# Mutating a minibinder against a cyanobacterial cytosolic protein

The target was a cytosolic protein from Cyanobacteriota.

Target sequence: MASPPESRPPRSQGHHPPQDHSHVHIHDPESQKRLLNRLSRIEGHIRGIKTMVEENRACPEVLVQVAAVRGALDKVARIILDEHLTECVARAANAGDIEMELAELKAALDQFL

Starting binder: VSALAAMLSPEENMAIFNDYLDRIFYLHALLPKPPPGERERIQAEKERLFAEFFEAAEGFAEVLQEEHRRRAAQ

Modelled complex:
């Protein structure tokens, strides 16, 4: 008995209606992969710091590693901000709300800096 | 800046934004342990660069908005 035939006909609409604006995400898949790779390295680095604390390593040694993690997070934040700025520019060029885009950018920078 | 400062391309504007952000993030990274006696100066410079970055961003946003109006009128 065969498998169930399942194939209902999907008449996929085949063509999305022309989607032209506003909710299209403009982001770079390579940038996302780069972010995830950096976050994975940070995750491993933090795990190493936990081990140093368990081993009672000297405070200055631990603090050096904590500072390195903070620097790595700053680079992640900068990549995220670069993507946001690129998206803000694209939305402004397509008659987006310029005042709202600037407010979003300012809020993002105020959160981090 | 290029001799076309009044008509910077999108690429040139993004380069200016990148320069501001590079400088802002550099100063931000120093603030947890700044050189002796430098904390207030570094904080003030970071805040000044932040304000200048927003002024540049607002100027570019106005250029884009004006170009959009021009295209819509054609």
């Amino acid at each position: 008995m065969a498998s169930p035939p399942e194939s209902r006909p999907p008449r996929s609409q085949g063509h999305h209606p022309p989607q032209d604006h506003s909710h299209v995400h403009i982001h770079d898949p390579e940038s996302q992969k780069r972010l995830l790779n950096r976050l994975s390295r940070i995750e491993g680095h933090i795990r190493g710091i936990k081990t140093m604390v368990e081993e009672n390593r000297a405070c200055p040694e631990v603090l050096v590693q904590v500072a390195a993690v903070r620097g790595a997070l700053d680079k992640v934040a900068r990549i995220i901000l670069d993507e946001h700025l690129t998206e803000c520019v694209a939305r402004a060029a397509n008659a987006g709300d310029i005042e709202m885009e600037l407010a979003e950018l300012k809020a993002a920078l105020d959160q981090f800096l | 800046v290029s001799a076309l400062a009044a008509m910077l391309s999108p690429e040139e504007n993004m380069a200016i934004f990148n320069d501001y952000l590079d400088r802002i993030f550099y100063l931000h990274a120093l603030l947890p342990k700044p050189p002796p006696g430098e904390r207030e100066r570094i904080q003030a410079e970071k805040e000044r660069l932040f304000a200048e970055f927003f002024e540049a961003a607002e100027g570019f946003a106005e250029v884009l908005q004006e170009e959009h109006r021009r295209r819509a009128a054609q």

Every structure and effect described here came from computational prediction, not from measurement.

## Candidate 1

Two mutations in binder helix 2 came together: phenylalanine 17 to tryptophan and asparagine 18 to serine. Phe17 had rested against target Leu85, while Asn18 grazed target Arg78 and Asp82. With both, the binder was expected to bind about as tightly, so the starting design remained the incumbent. Trp17 added target Val89 and Ser18 hydrogen-bonded to Arg78, but binder Met14 left Leu85, perhaps offsetting the gains.

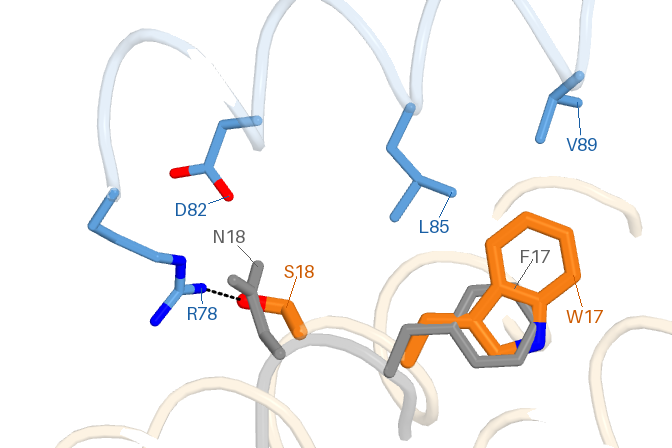
Phenylalanine 17 to tryptophan and asparagine 18 to serine, with old side chains gray, new ones orange, and target Arg78, Asp82, Leu85 and Val89 blue. In every panel, a dashed line is a polar contact in that particular model; the text follows the consensus of the predictions, so the two can differ.

## Candidate 2

This candidate changed phenylalanine 25 to histidine and phenylalanine 60 to valine. Phe25 had touched target Arg78, Leu81 and Phe112, and Phe60 target Val89. The prediction was reduced binding, and the incumbent stayed. The binder could not be placed reliably, so lost hydrophobic packing was only a guess, and neither mutation could be blamed alone.

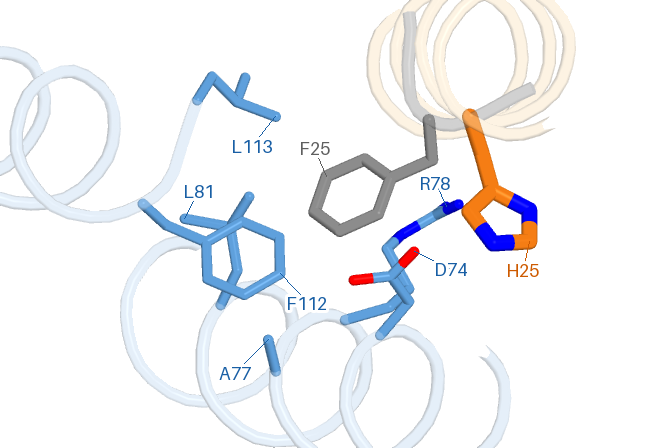
Phenylalanine 25 to histidine, overlaid on the incumbent's pose, near target Arg78, Leu81 and Phe112.

## Candidate 3

In binder helix 3, arginine 71 to methionine replaced a residue that only brushed target Ala93. With methionine installed, the binder was modelled as roughly equivalent and was not kept. Met71 found no lasting partner, suggesting a peripheral position.

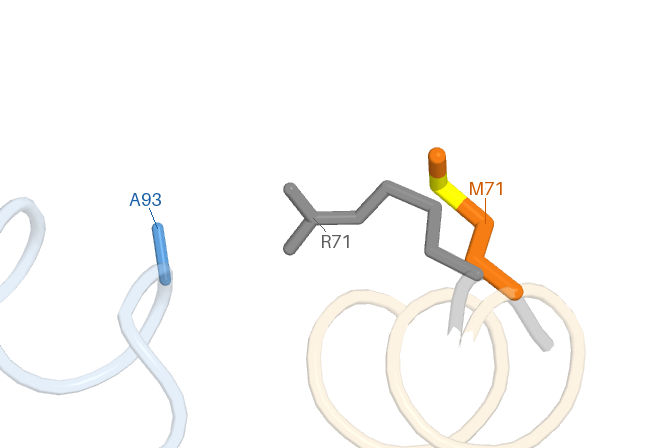
Arginine 71 to methionine, with target Ala93.

## Candidate 4

Phenylalanine 50 to lysine removed a helix 3 ring lying against target Leu109 and Asp110. The mutation raised predicted affinity, and this candidate became the incumbent. Lys50 formed a salt bridge with Asp110 and leaned on target Leu113. Lysine probably suited this mixed surface by offering both a positive tip and a hydrocarbon stem.

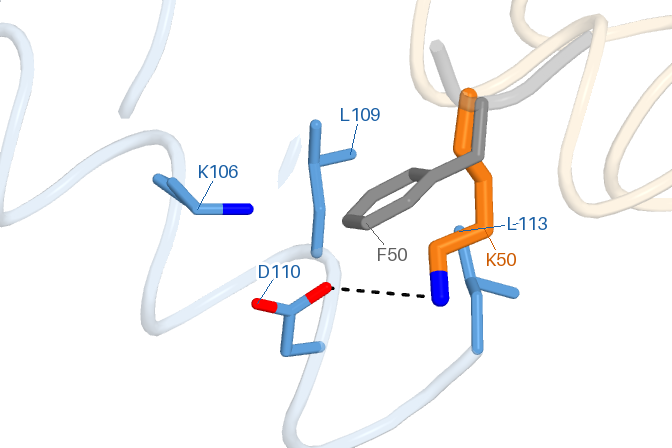
Phenylalanine 50 to lysine, with target Leu109, Asp110 and Leu113.

## Candidate 5

Phenylalanine 60 to tyrosine accompanied leucine 64 to methionine in helix 3. Both old residues had touched target Val89, Leu64 only faintly. With this pair, binding was expected to be about as tight, and neither was retained. Tyr60 kept Val89 and Met64 reached target Ala92 and Ala93, apparently adding little.

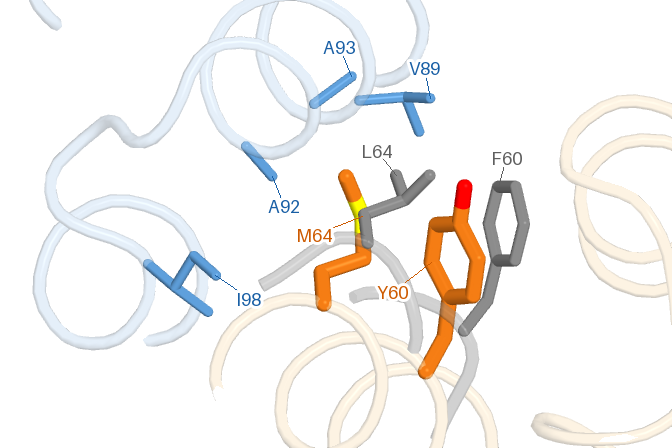
Phenylalanine 60 to tyrosine and leucine 64 to methionine, with target Val89, Ala92 and Ala93.

## Candidate 6

Next came glutamate 58 to glutamine and glutamate 62 to phenylalanine, also in helix 3. Glu58 had skimmed target Leu102, and Glu62 had no consistent partner. The prediction was essentially unchanged binding, so the incumbent stood. Gln58 settled against Leu102, but Phe62 made no stable contact, which likely left its ring unused.

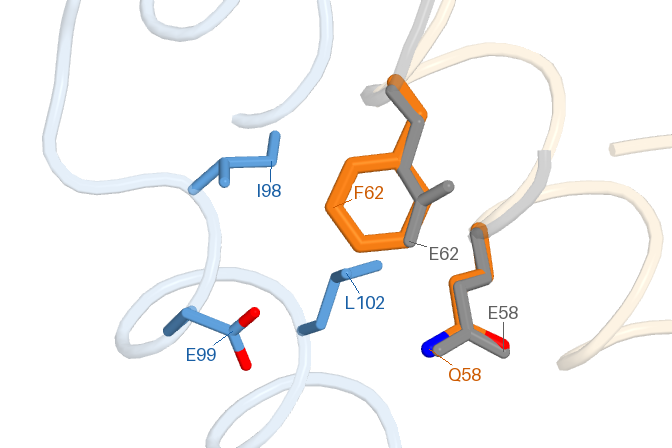
Glutamate 58 to glutamine and glutamate 62 to phenylalanine, with target Ile98, Glu99 and Leu102.

## Candidate 7

Histidine 28 to tyrosine enlarged a helix 2 residue resting on target Leu113. With tyrosine in place, the binder was predicted to be comparable and was set aside. Tyr28 touched target Asp74 and Phe112 as well as Leu113; the contacts did not explain why this brought no benefit.

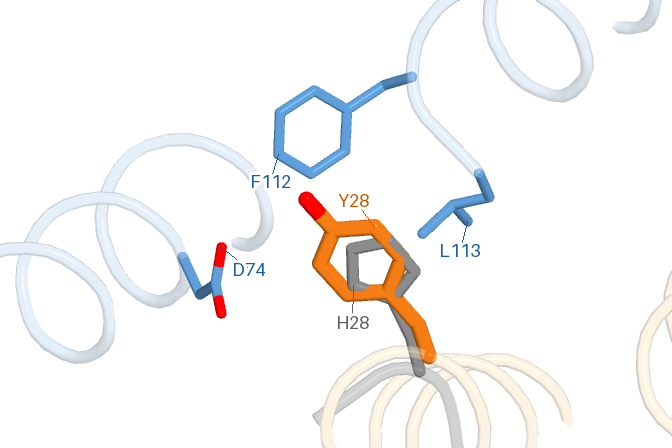
Histidine 28 to tyrosine, with target Asp74, Phe112 and Leu113.

## Candidate 8

Histidine 28 to glutamate put an acid at the same contact with target Leu113. This lowered predicted affinity, so His28 stayed. Glu28 still touched Leu113. Since neutral tyrosine was tolerated, the likely cause was charge, perhaps repulsion from nearby target Asp74.

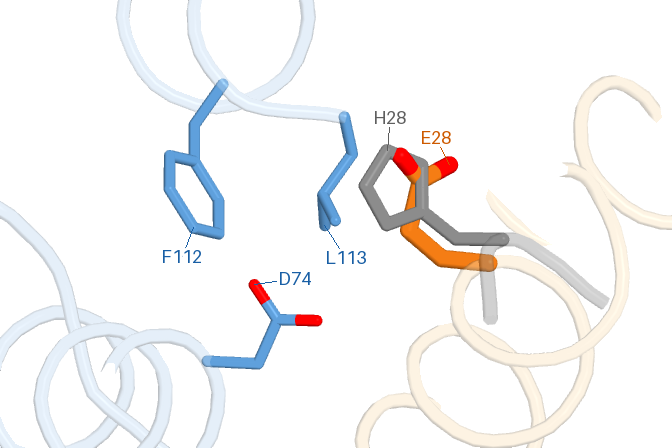
Histidine 28 to glutamate, with target Asp74, Phe112 and Leu113.

## Candidate 9

Alanine 61 to phenylalanine altered a helix 3 residue that had touched only target Ile98. With this mutation, the binder was expected to bind far more tightly, and it became the incumbent. Phe61 contacted target Cys88, Val89, Ala92, Ile98, Glu101 and Leu102, probably filling a largely hydrophobic pocket that a methyl group had left open.

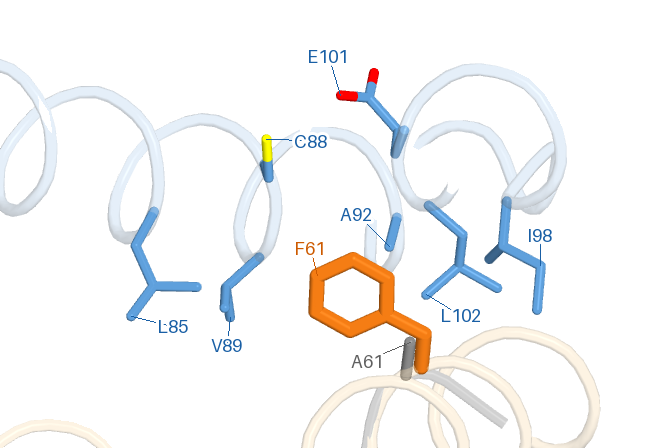
Alanine 61 to phenylalanine, with target Cys88, Val89, Ala92, Ile98, Glu101 and Leu102.

## Candidate 10

The next mutation was phenylalanine 25 to aspartate. In the incumbent, this helix 2 ring lay against target Ala77, Arg78, Leu81, Phe112 and Leu113. The prediction was weaker binding, and Phe25 was retained. Asp25 formed a salt bridge with Arg78 but otherwise kept only Leu113, suggesting that an ion pair could not replace broad nonpolar packing.

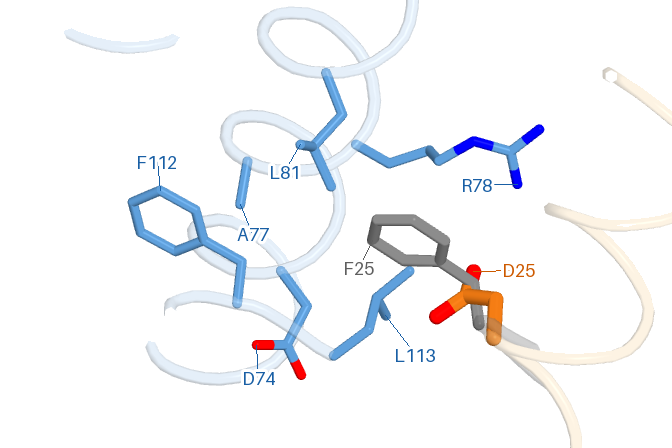
Phenylalanine 25 to aspartate, with target Ala77, Arg78, Leu81, Phe112 and Leu113.

## Candidate 11

Phenylalanine 61 to leucine replaced the ring in the pocket around target Val89 and Ile98. With leucine installed, the binder was computed to be about equivalent, and Phe61 stayed. Leu61 held target Val89, Ile98 and Leu102, so hydrophobic bulk seemed to matter more than aromaticity.

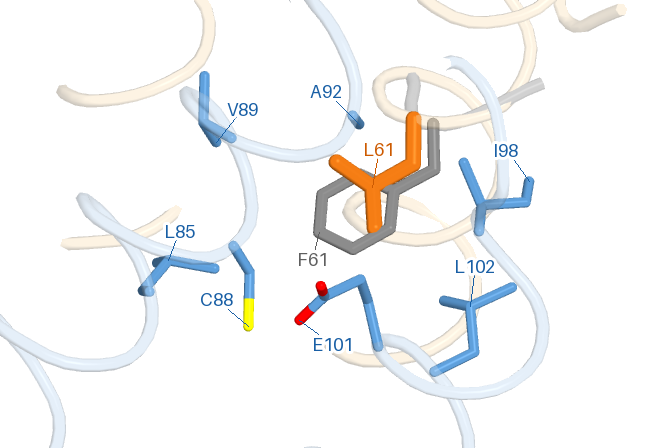
Phenylalanine 61 to leucine, with target Val89, Ile98 and Leu102.

## Candidate 12

Proline 32 to tyrosine changed a helix 2 residue that sat against target Arg70. The mutation raised predicted affinity and was carried forward. Tyr32 kept Arg70 and added both packing and a hydrogen bond with target Asp74. Its reach and polarity plausibly suited this charged patch, though removing proline might also have helped the helix.

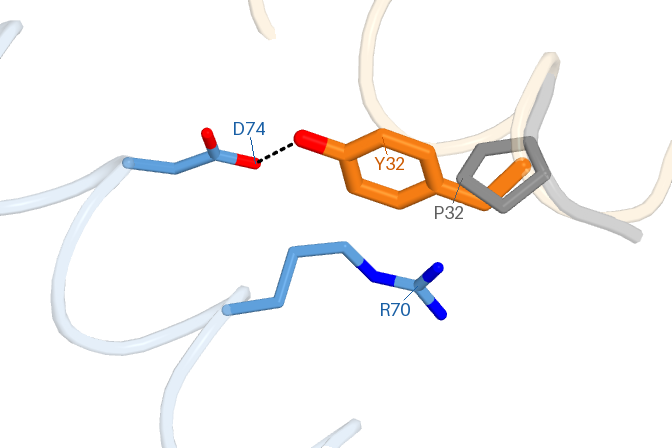
Proline 32 to tyrosine, with target Arg70 and Asp74.

## Candidate 13

Phenylalanine 17 to leucine was paired with phenylalanine 54 to methionine. Phe17 had touched target Leu85, and Phe54, in helix 3, target Leu102 and Lys106. With both, the binder was expected to bind more tightly, and it became the incumbent. The new residues kept those partners, Met54 added target Leu105 and Leu109, and binder Met14 gained target Val89. Less rigid side chains may have fitted better, but neither mutation was tested alone.

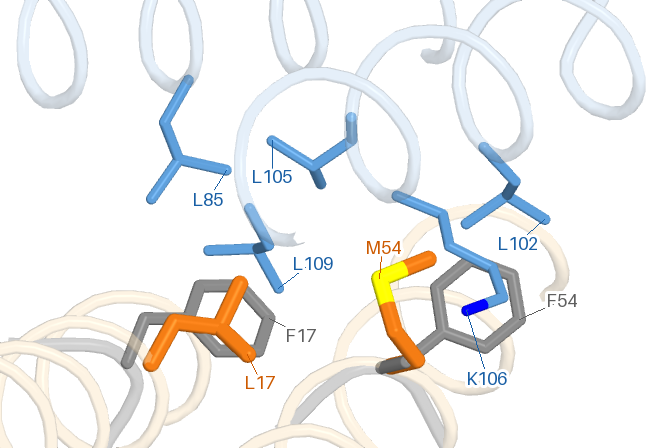
Phenylalanine 17 to leucine and phenylalanine 54 to methionine, with target Leu85, Leu102, Leu105, Lys106 and Leu109.

## Candidate 14

Aspartate 22 to asparagine neutralized a helix 2 residue that had formed a salt bridge with target Arg78. The prediction was no real effect on binding, and Asp22 remained. Asn22 hydrogen-bonded to the same arginine, apparently an adequate substitute.

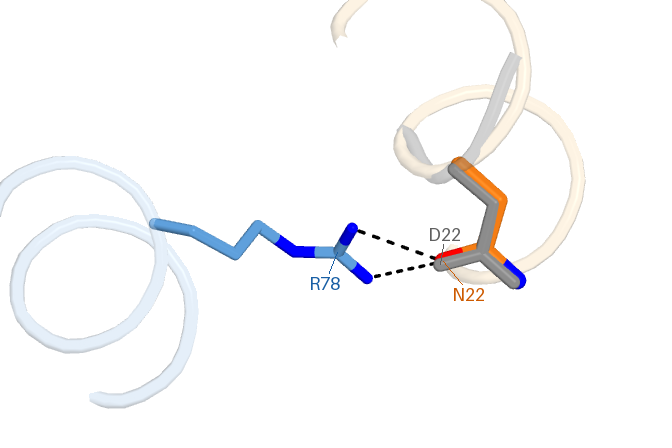
Aspartate 22 to asparagine, with target Arg78.

## Candidate 15

Asparagine 18 to aspartate came with glutamate 58 to arginine. Asn18 had grazed target Arg78, Asp82 and Leu85, while Glu58 now rested on target Leu102. With both installed, the binder was modelled as comparable, and the incumbent held. Arg58 kept Leu102 and formed a salt bridge with target Glu99, whereas Asp18 sat near the similarly charged Asp82. Attraction and repulsion may have cancelled.

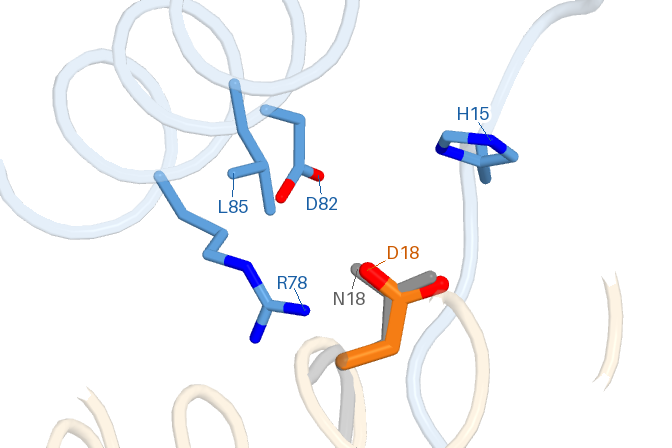
Asparagine 18 to aspartate, with the incumbent overlaid on the new pose, near target Arg78, Asp82 and Leu85.

## Candidate 16

Methionine 54 to glutamate replaced a side chain touching target Leu102, Leu105, Lys106 and Leu109. This left predicted affinity about unchanged, and Met54 stayed. Glu54 kept only Lys106 and lay near the negative charge of target Asp110. The contacts did not explain this tolerance, which cautioned against crediting Met54 alone for candidate 13.

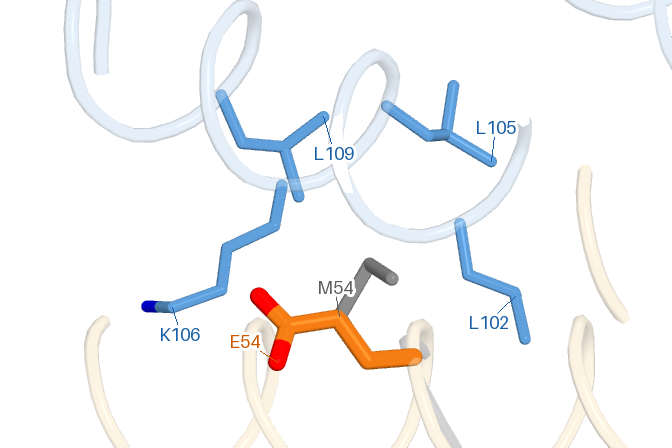
Methionine 54 to glutamate, with target Leu102, Leu105, Lys106 and Leu109.

## What the predictions favored

Candidate 13 was the best overall, predicted to bind far better than the start. Its changed residues were Leu17, Tyr32, Lys50, Met54 and Phe61.

Final binder: VSALAAMLSPEENMAILNDYLDRIFYLHALLYKPPPGERERIQAEKERLKAEFMEAAEGFFEVLQEEHRRRAAQ

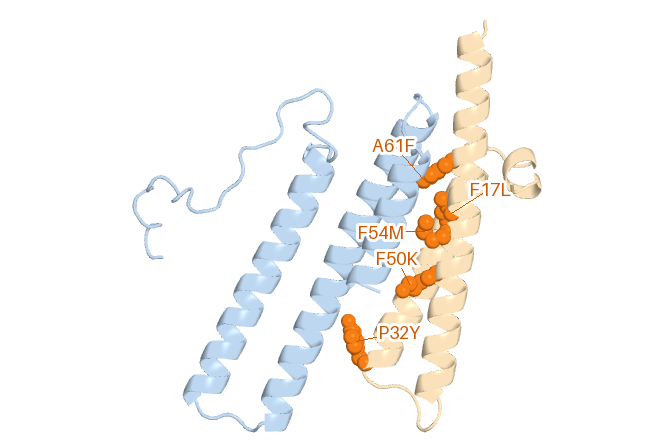
The final complex, with the target pale blue, the binder pale orange and the mutated side chains as orange spheres.

The predictions favored a hydrophobic anchor on each contacting binder helix. Position 61 gave the largest gain and preferred phenylalanine or leucine against target Val89, Ile98 and Leu102. Position 25 did best with phenylalanine against target Leu81 and Phe112.

Around these anchors, they favored side chains that combined packing with a polar interaction: binder Lys50 with target Asp110, and binder Tyr32 with target Asp74. Binder Leu17 and Met54 helped as a pair, and position 22 accepted aspartate or asparagine opposite target Arg78.

They disfavored acids at binder positions 25 and 28, alanine at 61, and histidine at 25 combined with valine at 60. The mutations tried at 18, 58, 62, 64 and 71, mostly in pairs, brought no predicted gain, even where they added contacts.